Changing a minibinder against a RelE/ParE family toxin

The target was a type II toxin-antitoxin system RelE/ParE family toxin from Bacillota.

Target sequence: MMDTFSVVFYETLSGDKPAKVFLNELSDKQRAKTIRDLKILELYGNRLREPQSKYLEEGIYELRTKQGSNISSILYFFFVGKCIVLTNGFVKKSMKTPKDAITLAVKYKKDYIERYR

Starting binder sequence: MFDIDEEKVEKLVEEAKKSPEAAKEAAKGLLELLEEYAKKLKEEGKEASVFAEYDPEFDLIVVGGLPEEIEDHLFDIIIKKDKENQ

Computed backbone of the complex, before any changes:
């Protein structure tokens, strides 16, 4: 009895998918492991816990993927219908999540919700 | 030694390059190999929940639910076979 979610990329009005652009800029191995973790996120949804997933603020969560000494992060939020929306990503330089990345994810979340009510 | 048949993995990855449909079938074949490995782990009293899936968005087969060293090696095989110029 698996509760599965669907994972989608947030798309700006201009057609850009910031989290997908981020994924395509990663090294092949970091990207593959991040996509692996996205599949795990689909399976676990809101049951995914630290250290793989961390709640930040305003309904924004962080999915963290290690490859060697590098950590990539994808920010996301939950939407109706067991939907997970990926907003943006960044390479982590420290354990702290950059405030600018969180602010951007919140902006994208608000835009998404307004468009898909 | 690596307890998954590398030659079968390499063959599946080569077949996967032929089309998205072939990649989806190759992922199913790879999952069967991983499930055989997972069965051995479960017989040893270890937890194992493996997956293998073709992601059409990135044209990539991904695997998971394996010990880190095994996953890392599998990704090396999968990625090297996907570097072919097209």
């Amino acid at each position: 009895m698996m509760d599965t979610f669907s994972v989608v990329f947030y798309e700006t009005l201009s057609g850009d998918k910031p989290a997908k652009v981020f994924l395509n800029e990663l090294s092949d191995k970091q990207r593959a492991k991040t996509i692996r973790d996205l599949k795990i996120l689909e399976l676990y949804g809101n049951r995914l816990r630290e250290p793989q997933s961390k709640y930040l603020e305003e309904g924004i969560y962080e999915l963290r993927t290690k490859q060697g000494s590098n950590i990539s992060s994808i920010l996301y939020f939950f939407f109706v219908g067991k939907c997970i929306v990926l907003t943006n990503g960044f390479v982590k330089k420290s354990m702290k999540t950059p405030k600018d990345a969180i602010t951007l994810a919140v902006k994208y979340k608000k835009d998404y919700i307004e468009r898909y009510r | 030694m690596f307890d998954i048949d590398e030659e079968k993995v390499e063959k599946l990855v080569e077949e996967a390059k032929k089309s998205p449909e072939a990649a989806k079938e190759a992922a199913k074949g790879l999952l069967e190999l991983l499930e055989e490995y997972a069965k051995k782990l479960k017989e040893e009293g270890k937890e194992a929940s493996v997956f293998a899936e073709y992601d059409p968005e990135f044209d990539l087969i991904v695997v998971g639910g394996l010990p880190e060293e095994i996953e890392d090696h599998l990704f090396d095989i999968i990625i090297k076979k996907d570097k072919e110029n097209q």

All structures and all gains or losses in binding described here were computed, and none was checked by experiment.

The first mutant changed the binder at two places, L60→D and L66→I, and the predicted effect was strongly negative. L60, on the second strand, had rested against target A32, while L66 lay in a loop with no lasting contact. The mutant could not be placed reliably on the target, so there were no new contacts to explain the result. The starting design remained the parent sequence, the best so far and the basis for the next mutant.

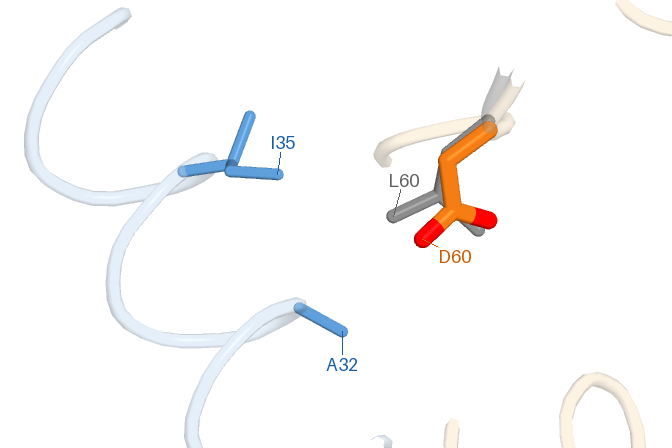
L60→D beside target A32 and I35, with the old side chain in gray, the new one in orange and target residues in blue. These views use one predicted model apiece and draw its polar contacts as dashes; the text counts only contacts that most of the models share.

Pairing L60→D with D55→E also had a negative predicted effect, though a smaller one. On the first strand, E55 kept the salt bridge to target K39 but lost the packing against I35 and came near the like charge of target E42. D60 found no regular partner, and the binder's E57 and F58 lost their packing with target K20 and L23, respectively. The strands and their connecting loop seem to have fitted less closely, and neither change was kept.

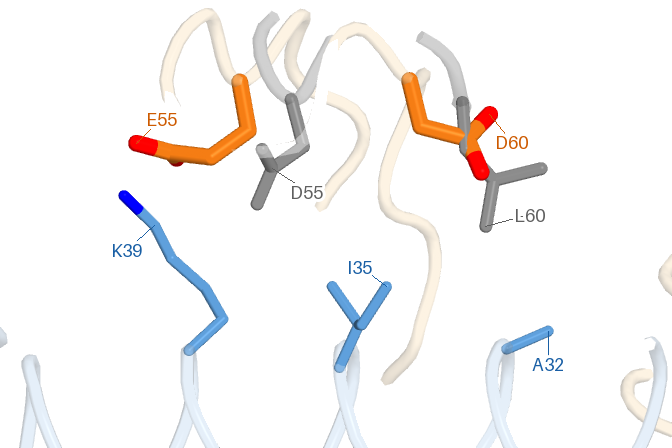
D55→E and L60→D, shown with target A32, I35 and K39.

For K24→E with E53→F, the predicted effect was positive. Binder position 24, in the second helix, had no consistent contact in either form. On the first strand, E53 had formed a salt bridge with target K39, whereas F53 lay against both K39 and I35. An aromatic ring can cover an isoleucine and the hydrocarbon stem of a lysine together, which may have been worth more than the charge pair. The binder's F51 also gained target R36 and its F58 gained N24, although D55 loosened from I35. F53 is the likelier contributor, but it was not tested alone. This mutant became the parent sequence.

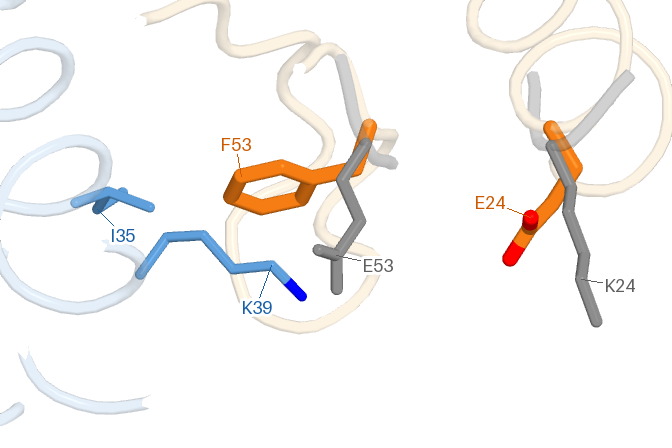
E53→F and K24→E, with target I35 and K39 drawn.

Lengthening two acidic side chains, D55→E and D76→E, gave a negative predicted effect. Position 55 only grazed target I35 before and after, and position 76, in the third helix, kept its salt bridge to target K29. The contacts did not explain the loss, and the parent sequence stayed as it was.

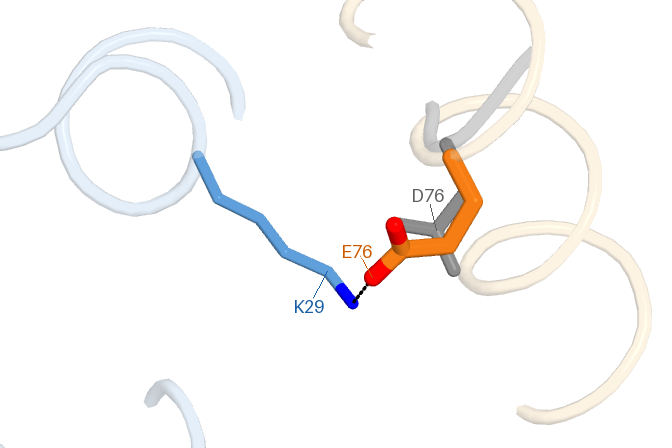
D76→E next to target K29.

The next mutant carried E57→Y and E68→D, with a strongly negative predicted effect. In the loop between the strands, Y57 lay against target F9 and K20 but could not reproduce the salt bridge from E57 to K20. In the third helix, E68 had paired with target K33 and R36, and the shorter D68 held neither. Losing charge pairs in both regions probably outweighed the new aromatic contact, and both changes were dropped.

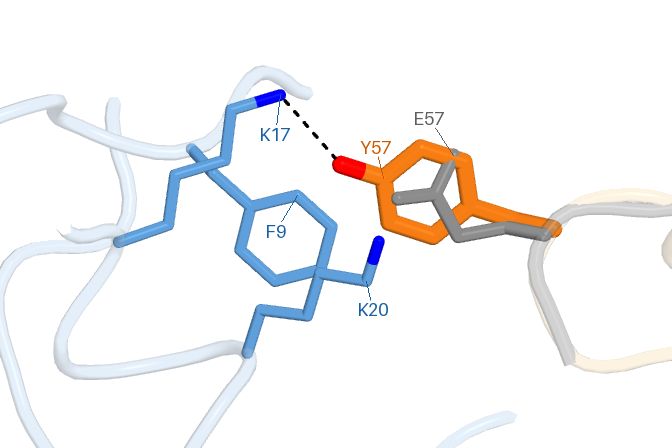
E57→Y among target F9, K17 and K20.

The predicted effect of L60→M with F75→W was negative. M60 extended beyond target A32 to D28 and R31. In the third helix, F75 had sat against target A32, K33 and R36, but W75 lost R36, and the binder's D72 lost its salt bridge to K29. The larger ring may have disturbed the seating of this helix, though its effect could not be separated from that of the methionine. The mutant was set aside.

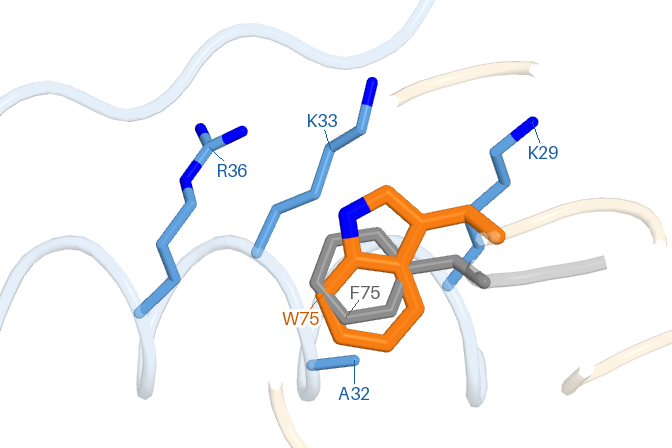
F75→W, shown with target K29, A32, K33 and R36.

F58→L together with V62→Y produced a strongly negative predicted effect. From the loop, F58 had spread across target F9, K20, L23, N24, R31 and I35, while V62 on the second strand met I35 and R36. The mutant had no dependable binding position. Leucine might have underfilled the broad site, or tyrosine might have crowded the space occupied by valine. Neither was retained.

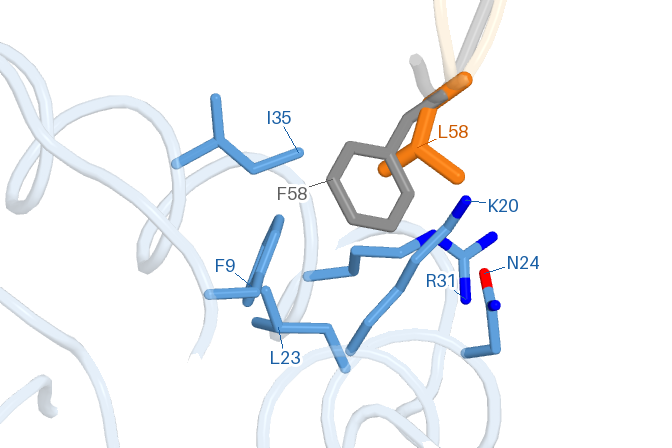
F58→L laid onto the parent's pose, with target F9, K20, L23, N24, R31 and I35.

With F51→D and V63→Q, the predicted effect was again strongly negative. F51, on the first strand, had covered target R36, K39 and I40. D51 made no lasting contact despite the positive charges there, suggesting that this spot needed nonpolar surface more than an opposite charge. Position 63 only brushed R36 in either form. The binder's D55 and F75 gained contact with target I35 and K29, respectively, but F58 lost N24 and R31, and V62 lost I35. The parent sequence was unchanged.

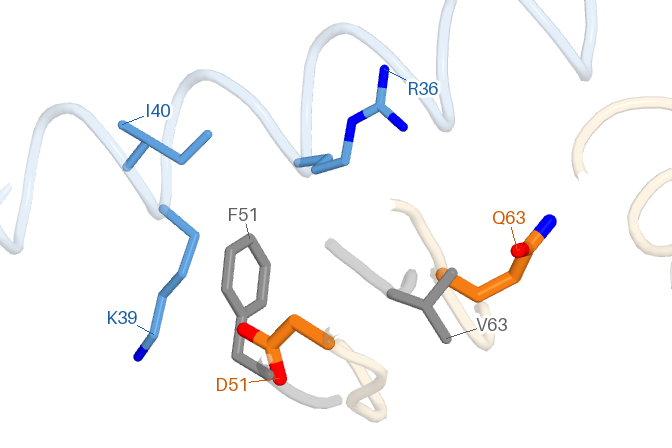
F51→D and V63→Q, with target R36, K39 and I40 drawn.

Two changes in the third helix, D72→Y and I79→T, had a large negative predicted effect. D72 had formed salt bridges with target K29 and K33, whereas Y72 simply leaned against K33. I79 had touched target D28 and K29, and the smaller, more polar T79 kept only D28. Both changes thus withdrew from K29, a plausible reason for the loss, and they were discarded.

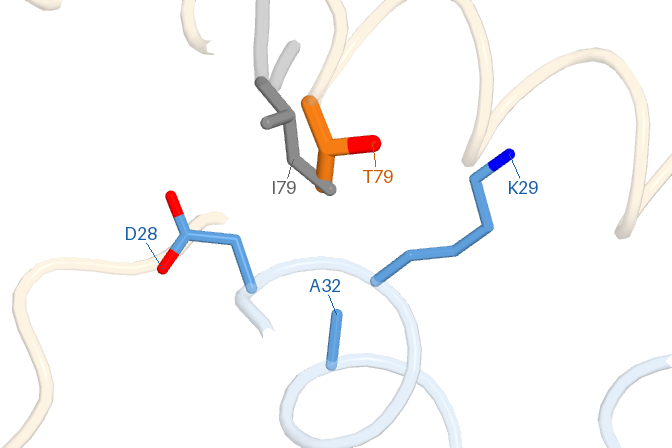
I79→T beside target D28, K29 and A32.

L60→D was then combined with D82→L, and the predicted effect was positive. D60 gave up the leucine's contact with target A32, formed a salt bridge with R31 and lay against I35. Position 82, in the third helix, had no regular contact before or after, but the neighboring binder residue K83 now met target D28, while also approaching the like charge of R31. The earlier mutants containing D60 had fared worse, so aspartate was not an advantage in every setting. Its pairing with R31 may have depended on the accompanying changes, such as F53 or L82. This mutant became the new parent sequence.

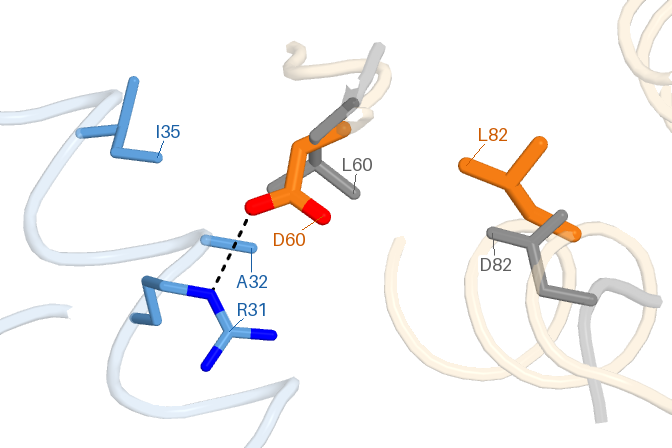
L60→D and D82→L, shown with target R31, A32 and I35.

For D55→L with V63→M, the predicted effect was strongly negative. Although more hydrophobic, L55 made weaker contact with target I35 than D55 had, and M63 remained at the fringe of R36. The binder's K83 gained a salt bridge to target D28, but F53 lost I35 and F58 lost K20 and N24. Loosening these rings probably mattered, though it was unclear which change caused it. Neither was carried forward.

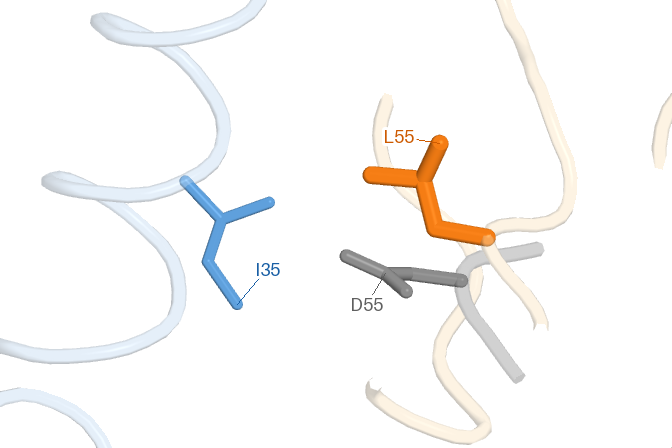
D55→L next to target I35.

V62→D and I79→Y together had a strongly negative predicted effect. V62 had supplied nonpolar contact with target I35 and R36, and I79 with D28 and K29, but no trustworthy complex emerged for the mutant. A charge against I35 or a bulky ring at position 79 could each have been responsible. The parent sequence stood.

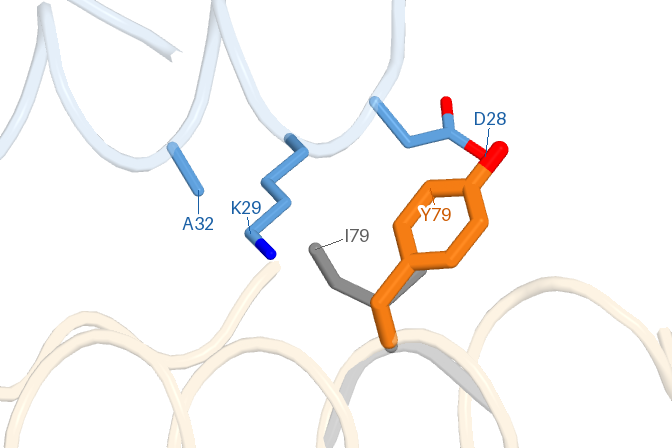
I79→Y laid onto the parent's pose, with target D28, K29 and A32.

The predicted effect was also strongly negative for E57→L with D76→K. These changes removed the acidic partners of target K20 and K29, and the second put a positive charge where K29 had been paired. Lost attraction and added repulsion are reasonable explanations, but the mutant's position on the target was too uncertain to show either. It was not kept.

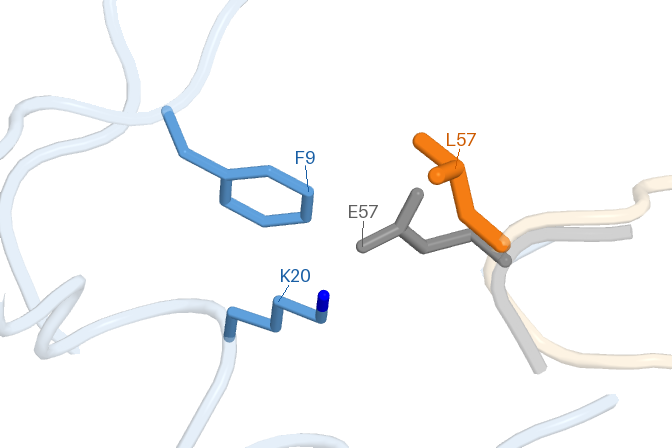
E57→L superimposed on the parent's pose, beside target F9 and K20.

Combining F58→Y with D72→N gave a negative predicted effect. Y58 formed a hydrogen bond to target N24 and stayed against R31 and I35, but lost F9, K20 and L23. N72 made a hydrogen bond to target K33 in place of the salt bridges to K29 and K33. The binder's D60 also lost R31 and I35, and K83 left D28. The new hydrogen bonds apparently did not repay the lost packing and charge pairs, and both changes were dropped.

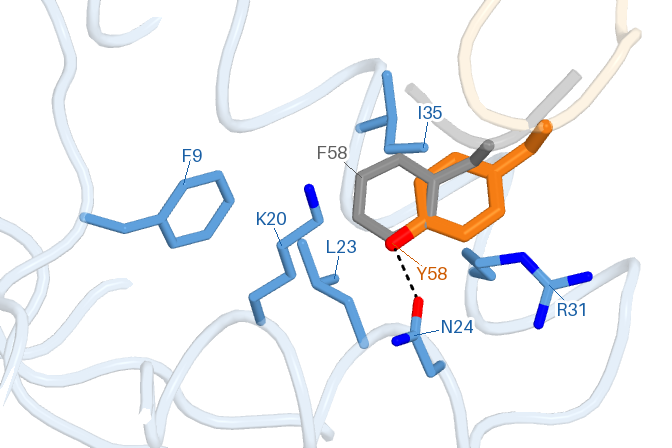
F58→Y among target F9, K20, L23, N24, R31 and I35.

D55→E with H73→P had a positive predicted effect. E55 lay against target I35 as D55 had, and position 73, in the third helix, had no sustained contact as either residue. The only gain was that the binder's D76 now also rested against target K29. Proline usually strains a helix and might have adjusted this one locally, but the contacts explained little. Since D55→E had appeared in two unfavorable mutants, it could not be credited on its own. Both changes entered the parent sequence.

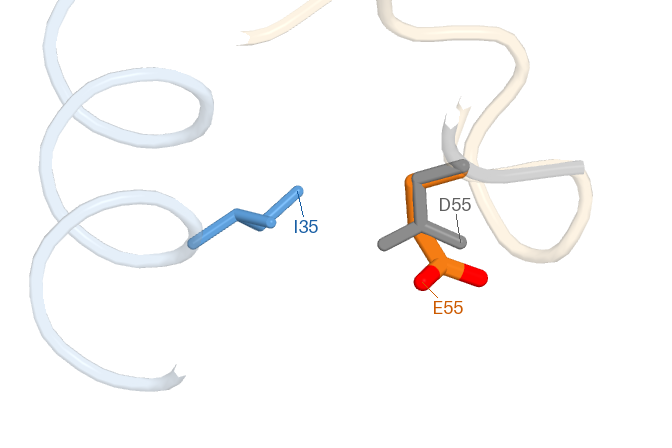
D55→E beside target I35.

The mutant with F53→Y and F58→H had a strongly negative predicted effect. Y53 kept target K39 but lost I35. H58 formed a hydrogen bond to target N24 and retained L23, R31 and I35, but no longer reached F9 or K20, and the binder's D60 lost I35. As with tyrosine at position 58, a more polar ring gained a hydrogen bond while covering less of the site, which was probably a poor exchange. The parent sequence was retained.

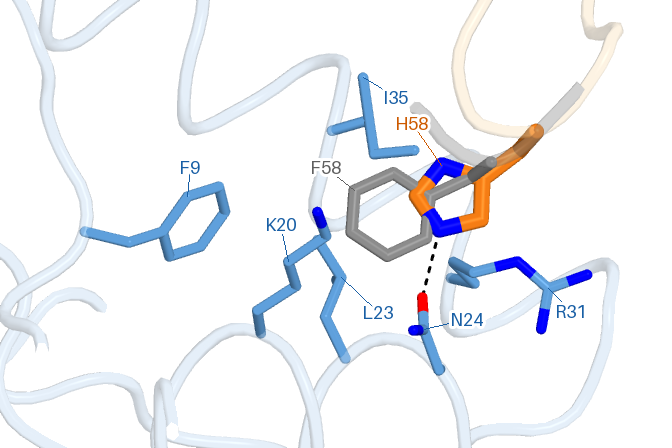
F58→H, shown with target F9, K20, L23, N24, R31 and I35.

When F58→L was paired with E68→R, the predicted effect was strongly negative. The changes removed the loop's broadly contacting ring and reversed the charge that had paired with target K33. No reliable binding arrangement was found. Poorer coverage and repulsion from K33 could both have contributed, and neither change was adopted.

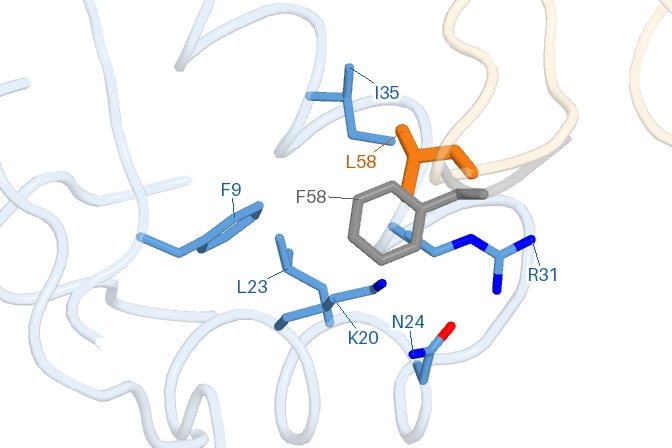
F58→L overlaid on the parent's pose, with target F9, K20, L23, N24, R31 and I35.

E71→D with D76→R gave a large negative predicted effect. In the third helix, E71 had formed a salt bridge with target R36, and D76 with K29. The shorter D71 may have fallen short of its partner, and R76, like lysine before it, would be expected to repel K29. The mutant could not be positioned with confidence, so these remained inferences, and the parent sequence was kept.

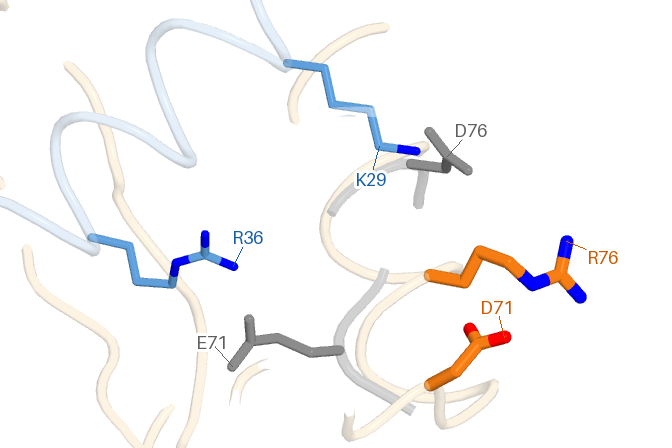
D76→R and E71→D laid onto the parent's pose, with target K29 and R36.

The best design overall was therefore the one obtained with D55→E and H73→P, which also carried K24→E, E53→F, L60→D and D82→L. Its modelled interface was well defined, and its predicted binding was far better than that of the starting design.

Final binder sequence: MFDIDEEKVEKLVEEAKKSPEAAEEAAKGLLELLEEYAKKLKEEGKEASVFAFYEPEFDDIVVGGLPEEIEDPLFDIIIKKLKENQ

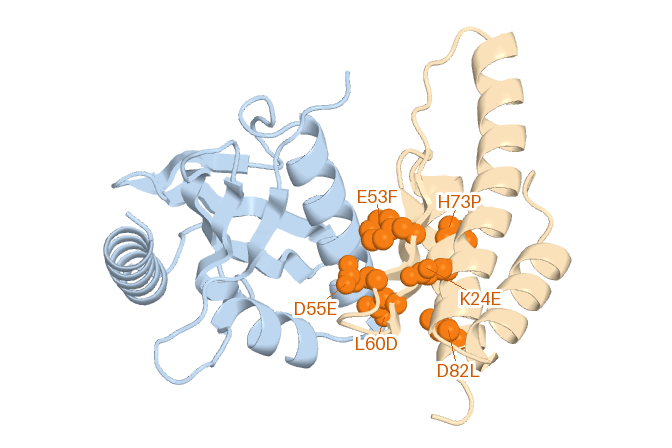
The whole final complex, with the target in pale blue, the binder in pale orange and side chains that differ from the start as orange spheres.

The predictions favor a binder that covers this target's nonpolar patches and meets the surrounding lysines and arginines with acids. On the strands and loop, they favor phenylalanine at binder position 51 against target R36, K39 and I40, at 53 against I35 and K39, and at 58 across the site running from F9 and L23 to I35. Compact, nonpolar V62 suits target I35 and R36. On the third helix, F75 suits target A32, K33 and R36, and I79 suits D28 and K29. The favored charge pairs join binder E57 to target K20, E68 to K33, E71 to R36, D72 to K29 and K33, and D76 to K29. Binder D60, paired with target R31, and E55, against I35, were favored only in some combinations.

Because changes came in pairs, the warnings apply less securely to any single residue. Still, the predictions argue against making the contacting phenylalanines smaller, larger or more polar, and against putting bulk or polarity at binder positions 62 and 79. They also argue against neutralizing or reversing the acids that face target K20, K29 and K33, and against altering the reach of the acids at binder positions 68, 71 and 76.